The starting design is a 92-residue helical minibinder set against an NmrA-like domain-containing protein from Hypocreomycetidae.

Starting design: GREELLRAARELFEAEVERLEARGYVNRSRPRDRRRYDAALRLIGEGERLNPDDPTMQIVLYEAHSIVFPNSPVAEVRRFTASVHALFEAAR

Target: MADPTPIPIILCGKTEFVGEKVIEALKPEIEVVHFILPGESGKVIIPELLRGNPPPSHPDLSTIGSGNYTRIPEAVVLGGAFEYEDIETLRDAVKAVDGSLGVSWIRQDTNLPAPPVTSPEYPKLMTKRTKEAIIELKRNGKLDRKTDRVEWY

Structure prediction before any mutation:
């Protein structure tokens, strides 16, 4: 039975152009409530979104995403522009606000084979892998856990 | 047509690299920056040859920018992506 309620997530990526396309392709199963650009903004925005609050003001604040901030994100999905150290910095910022906040961090596995960015199959494969990873984690109850783990797609 | 769009896209990328050099973010006289620039040009060339159309070619240009300037501030990325998007929109 299909779940009619979309899974709310935070999406992190390098450009809003690609971000908009990923957001559209993740519908209807997944709702991206807010998009996070690289740098410092995620450290202040992500904790507030996990608390059910709108993002605070920031120069790098993105304008894309559904804006349904009362929908508590169940995952933070990160593209390849976010290295391990970036993810750790963001996880530490969340814990510094409230150590009981939990979310699944889902990052692209750059060791998996992928077509080149010049291939029309690249965006299709990457979107498919992302959607399948989120849905599988939800199905297995891993998005409802308070454990702060990094998963891969 | 397509050939004119791709030429304009190359010119836009070259102008961006020159702009980044003027601001001290890139120095193509340094071997690492030169290798990154050459890799970015190869990626653009591959995109033009294999799949020069929207949205793939825009994605290729954004990835080329990331190769040349991997830790680019958001403002610089947004400026470049807005210029590329405007170019492709005007060609529609």
């Amino acid at each position: 039975m299909a779940d009619p309620t979309p899974i709310p997530i935070i999406l992190c990526g390098k450009t809003e152009f690609v971000g908009e396309k990923v957001i559209e392709a993740l519908k209807p199963e997944i709702e991206v409530v807010h998009f996070i650009l690289p740098g410092e903004s995620g450290k202040v925005i992500i904790p507030e979104l996990l608390r059910g609050n709108p993002p605070p003001s920031h120069p790098d604040l993105s304008t894309i995403g559904s804006g349904n901030y009362t929908r508590i994100p169940e995952a933070v999905v990160l593209g390849g522009a976010f290295e391990y150290e970036d993810i750790e910095t963001l996880r530490d910022a969340v814990k510094a606000v409230d150590g009981s906040l939990g979310v699944s961090w889902i990052r692209q596995d750059t060791n998996l084979p992928a077509p080149p960015v010049t291939s029309p199959e690249y965006p299709k494969l990457m979107t498919k892998r992302t959607k399948e990873a989120i849905i599988e984690l939800k199905r297995n109850g891993k998005l409802d856990r308070k454990t702060d783990r990094v998963e891969w797609y | 047509g397509r050939e004119e769009l791709l030429r304009a896209a190359r010119e836009l990328f070259e102008a961006e690299v020159e702009r980044l050099e003027a601001r001290g973010y890139v120095n193509r006289s340094r071997p690492r920056d030169r290798r990154r620039y050459d890799a970015a040009l190869r990626l653009i060339g591959e995109g033009e040859r294999l799949n020069p159309d929207d949205p793939t070619m825009q994605i290729v240009l954004y990835e080329a920018h990331s190769i040349v300037f991997p830790n680019s501030p958001v403002a610089e990325v947004r400026r470049f992506t807005a210029s590329v998007h405007a170019l492709f929109e005007a060609a529609r």

The binder's helix 3 supplies much of the interface. Its P55, Q58 and Y62 gather around target F17, its E63 and S66 meet target K14, and its T56 and V60 lie against the target loop carrying V117 and T118. Binder L43, in helix 2, touches the same loop. From helix 4, binder V74 rests against target L37, P38 and D60, while binder R78 pairs with target E16. All structures and binding outcomes here come from computed predictions, not measurements.

Q: What does Q58M do in helix 3 of the binder?

A: The variant ranks lower than the starting design. Binder Q58 lies against target F17, whereas the methionine variant cannot be placed reliably. Although methionine often suits an aromatic neighbour, the shape or polar tip of glutamine may fit this spot better.

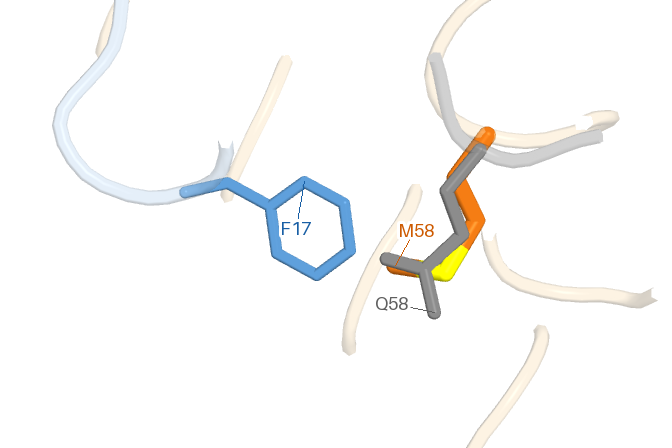
Q58M beside target F17, with the old side chain in gray, the new one in orange and the target in blue. Each close-up shows one of several predicted models, with close polar atoms joined by dashes; a bond that most other predictions lack is treated as absent in the text.

Q: How does V74L fare in helix 4?

A: The modelled interface deteriorates sharply. Binder V74 nestles against target loop residues L37, P38 and D60, and with leucine the binding arrangement becomes uncertain. Both side chains are hydrophobic, so leucine's extra length or different branching is the likely difficulty.

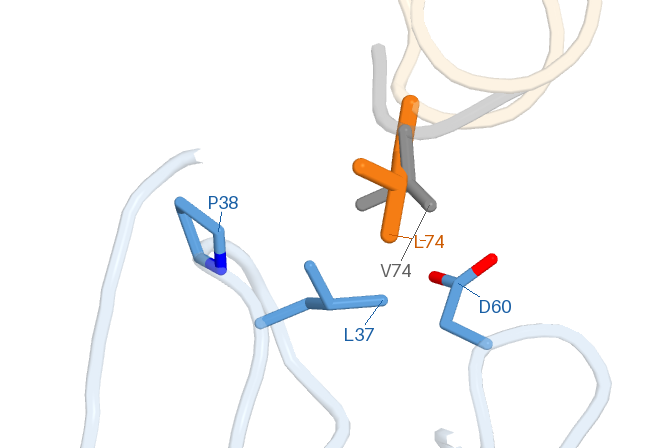
V74L with target L37, P38 and D60.

Q: What follows from L43Y in helix 2?

A: This variant is expected to be a much weaker binder. Binder L43 makes a nonpolar contact with target V117. No dependable model shows where tyrosine goes, but its larger, rigid ring and hydroxyl may be hard to accommodate beside that loop.

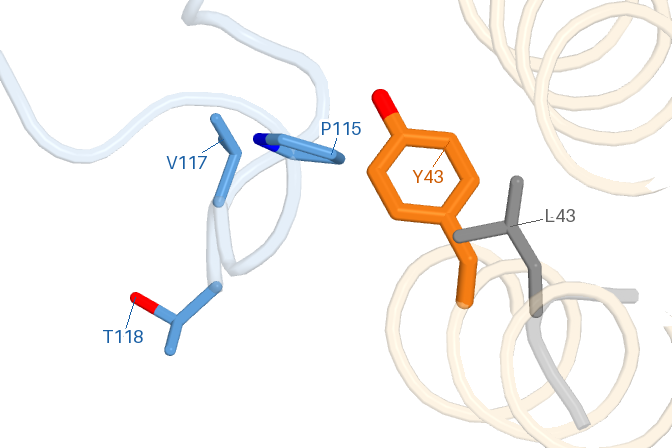
L43Y near target P115, V117 and T118.

Q: What is the effect of R78Q in helix 4?

A: Computed binding goes down steeply. Binder R78 forms a salt bridge with target E16 and a hydrogen bond to the backbone of target L61. Glutamine is shorter and neutral, so it cannot keep the charge pair, which may be why the prediction loses its clear binding position.

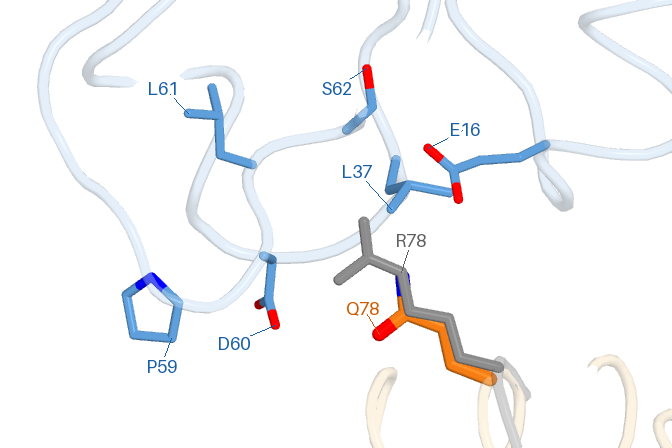
R78Q with target E16, L37 and the stretch from P59 to S62.

Q: And R78M at the same position?

A: It ranks far below the starting design, with no trustworthy placement on the target. Methionine is long and flexible but lacks the charged, hydrogen-donating end that arginine offers target E16 and L61. A long side chain alone appears insufficient.

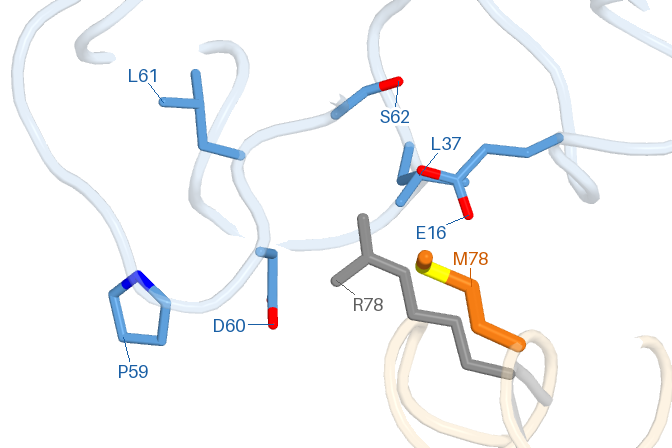
R78M, laid onto the earlier design's pose, near target E16, D60 and L61.

Q: How does E63F in helix 3 compare?

A: Computed binding is about unchanged, and the mutation is not kept. Binder F63 still touches target V117 but gives up the salt bridge to target K14. Elsewhere, binder L43 gains contact with target T118, the backbone of binder P70 hydrogen-bonds to target K14, and binder V60 leaves target V117. These gains and losses may cancel.

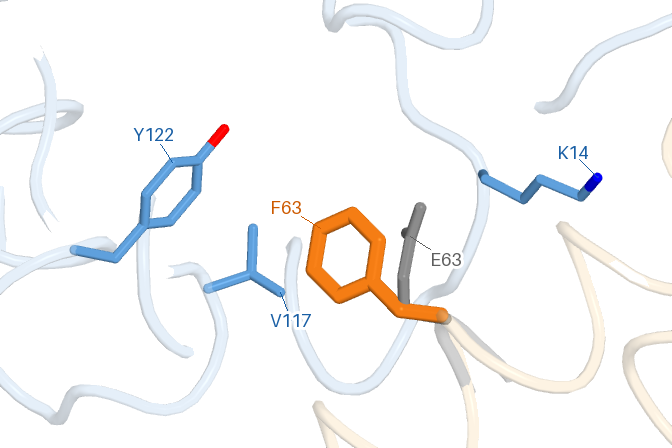
E63F with target K14, V117 and Y122.

Q: What happens with E46Y in helix 2?

A: The modelled interaction gets much weaker. Binder E46 only grazes target T118, and the tyrosine variant has no reliable arrangement. Crowding of the target loop is possible, but so light a contact does not explain the size of the drop.

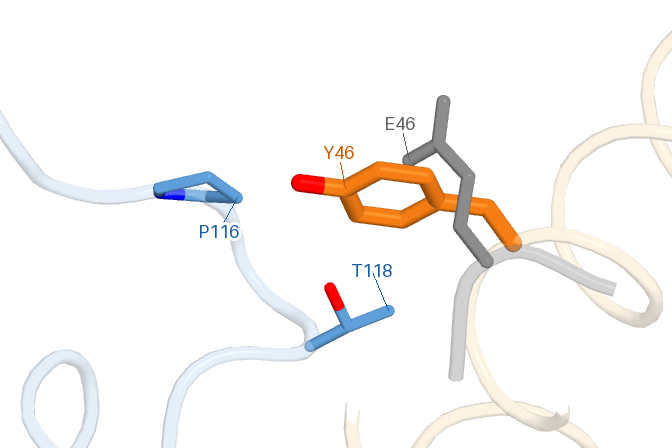
E46Y beside target P116 and T118.

Q: What does P55E do in helix 3?

A: The modelled interface improves, and this variant becomes the best design so far. Like the proline, binder E55 lies against target F17 and K21, but it adds a salt bridge to that lysine. The new charge pair probably accounts for the gain, even though binder V60 loses contact with target V117.

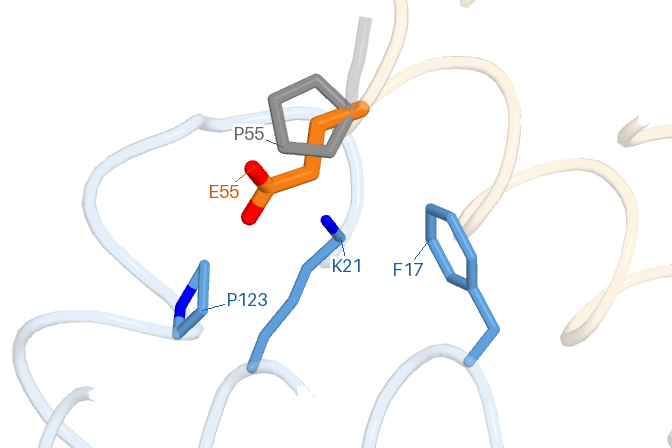
P55E with target F17, K21 and P123.

Q: With P55E carried forward, how does Q58V fare?

A: It ranks far lower than the best design so far, and its position on the target is unclear. Valine may be too short to reach target F17 as glutamine does. It also branches close to the backbone, which is generally less favorable within a helix.

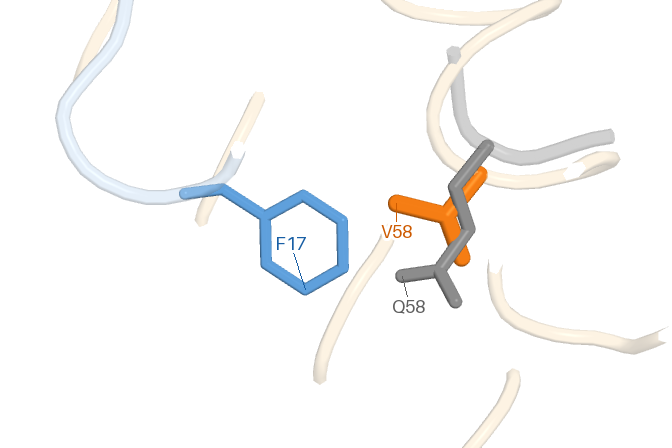
Q58V next to target F17.

Q: What comes of Y62A, one turn along helix 3?

A: Computed binding falls a long way. Binder Y62 leans on the ring of target F17, and the alanine variant yields no convincing complex. A lone methyl group probably leaves too much of that hydrophobic surface uncovered.

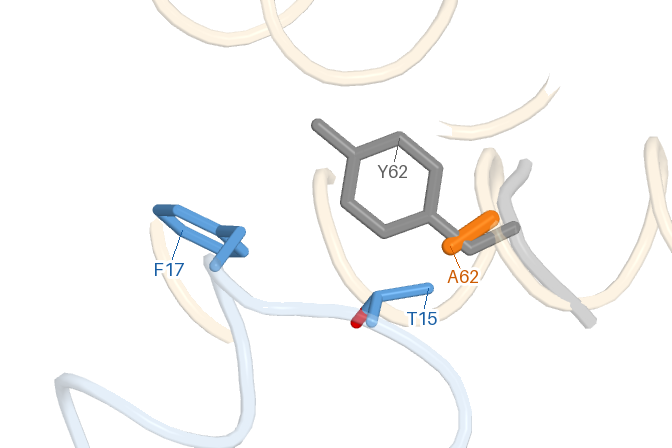
Y62A with target T15 and F17.

Q: How does T81Q in helix 4 affect the design?

A: The modelled interaction gets weaker. Binder T81 only brushes target T15, and glutamine makes fuller contact there, but the salt bridge between binder E55 and target K21 disappears. The local gain seems to be outweighed by the loss elsewhere.

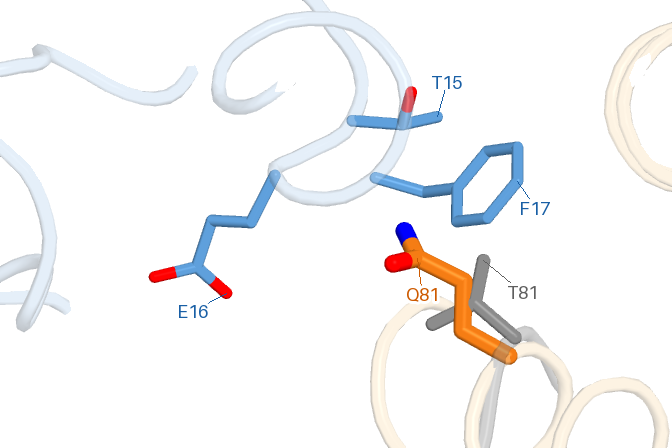
T81Q alongside target T15, E16 and F17.

Q: Where does R78N rank?

A: It ranks far below the best design so far. Asparagine can form hydrogen bonds, but it is uncharged and probably too short to span target E16 and the L61 backbone as arginine does. The modelled complex is too uncertain to show any replacement contacts.

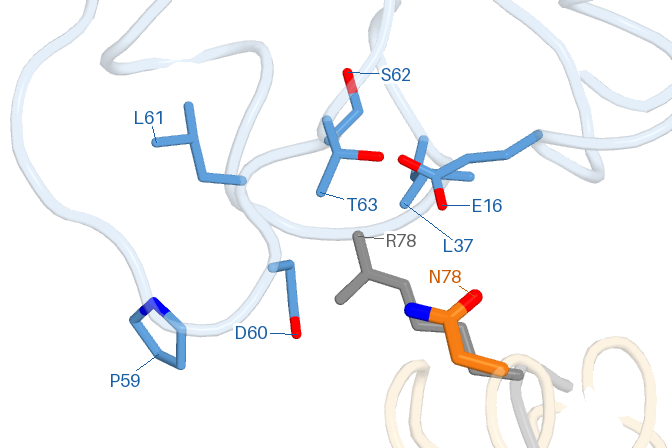
R78N with target E16, L37 and the stretch from P59 to T63.

Q: What about R35A in helix 2?

A: The ranking stays about level, and the mutation is not carried forward. Neither arginine nor alanine at this binder position makes a consistent contact with the target, which fits the lack of effect.

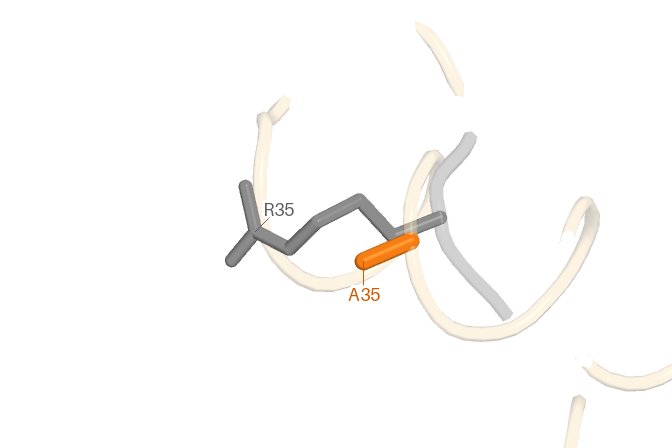
R35A, with no target residue close enough to be drawn.

Q: What is the result of Y62V?

A: The modelled interface deteriorates badly, leaving the binder's placement in doubt. Valine is hydrophobic, but it may not extend far enough from helix 3 to replace tyrosine against target F17.

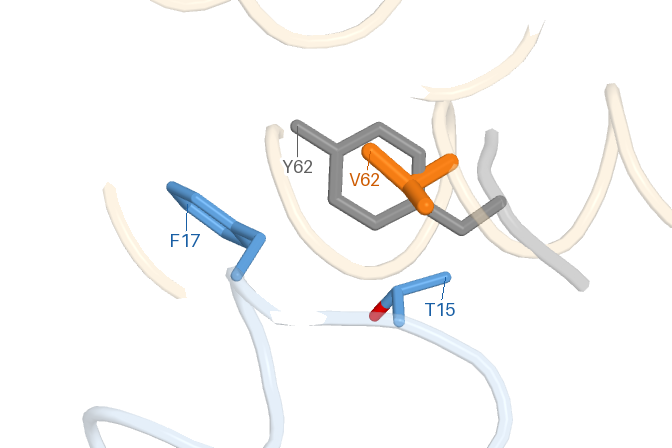
Y62V near target T15 and F17.

Q: How does T56S in helix 3 turn out?

A: The variant is expected to be a weaker binder. Binder T56 sits against target T118, whereas serine only skims target T118, S119 and P120. Since serine keeps the hydroxyl, threonine's methyl group probably provides the snug fit against this loop.

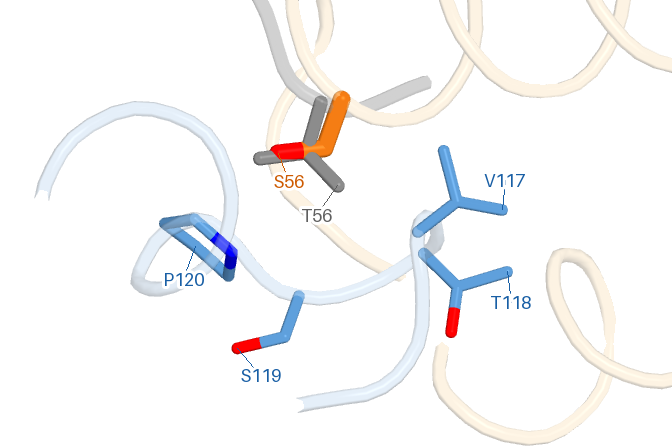
T56S with target V117, T118, S119 and P120.

Q: What does R78P do?

A: Computed binding drops heavily, and no dependable pose emerges. Proline cannot reproduce arginine's salt bridge to target E16 or its hydrogen bond to target L61. It may also distort helix 4, although the other replacements here fare poorly without that added problem.

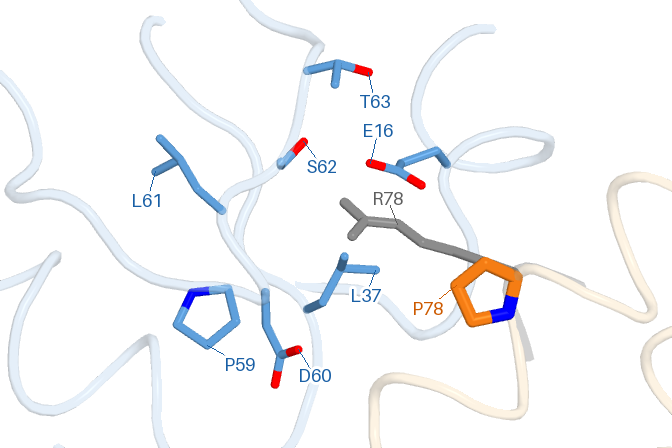
R78P, laid onto the earlier design's pose, near target E16, D60 and L61.

Q: How does Y62L compare?

A: It ranks higher and joins P55E in the best design so far. Binder L62 keeps the contact with target F17, while binder E55 loses its own contact with that ring, so the contacts alone do not explain the gain. Leucine reaches farther than alanine or valine and suits a helix well, so it may cover the ring while fitting more easily than tyrosine.

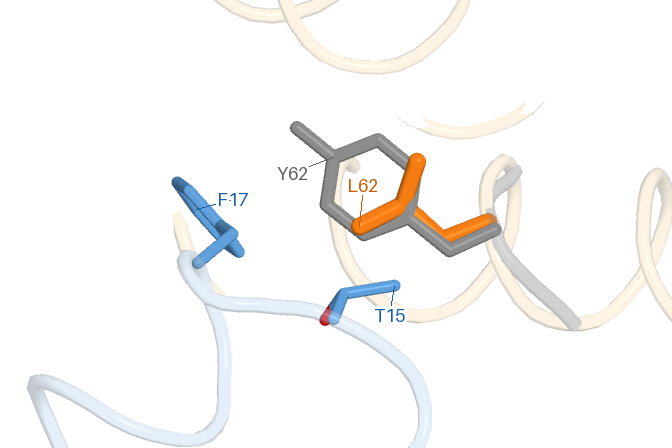
Y62L beside target T15 and F17.

Q: With P55E and Y62L in place, what does S66H do in helix 3?

A: The modelled interaction gets stronger, and the mutation is kept. Like serine, binder H66 touches target K14 and hydrogen-bonds to it, but it also reaches target A81. The ring probably helps by filling more space while preserving the polar link.

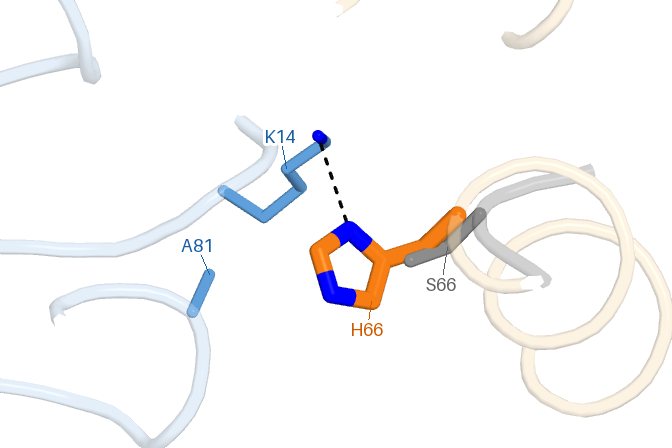
S66H with target K14 and A81.

The best design overall carries P55E, Y62L and S66H. It ranks far higher than the start, and its interface is predicted with confidence.

Final design: GREELLRAARELFEAEVERLEARGYVNRSRPRDRRRYDAALRLIGEGERLNPDDETMQIVLLEAHHIVFPNSPVAEVRRFTASVHALFEAAR

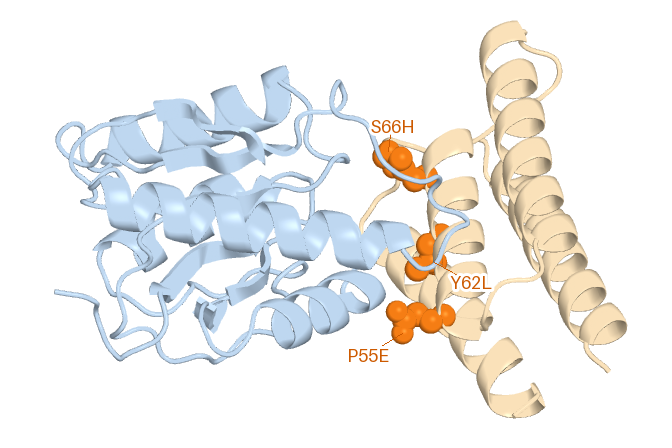
The whole final complex, with the target in pale blue, the binder in pale orange and the side chains that differ from the start as orange spheres.

Q: What does this target want from a binder?

A: The predictions favor close packing around target F17, flanked by complementary charges. On the binder, that means glutamate at 55 for target K21 and arginine at 78 for target E16 and the L61 backbone. Against target F17 itself, they favor glutamine at binder position 58 and leucine, ahead of tyrosine, at 62. Histidine at binder position 66 suits target K14 and A81.

Along the target's loops, the models prefer modest side chains: binder V74 against target L37 and D60, binder L43 against target V117, and binder T56 against target T118. Binder E46 is also worth keeping, and in the final model it hydrogen-bonds to target T118. Binder positions 35 and 63 each tolerate the one replacement tried.

The predictions disfavor replacing binder R78 with a neutral residue, shrinking position 62 to alanine or valine, and trimming 56 to serine. They also argue against methionine or valine at 58, tyrosine at 43 or 46, leucine at 74 and glutamine at 81.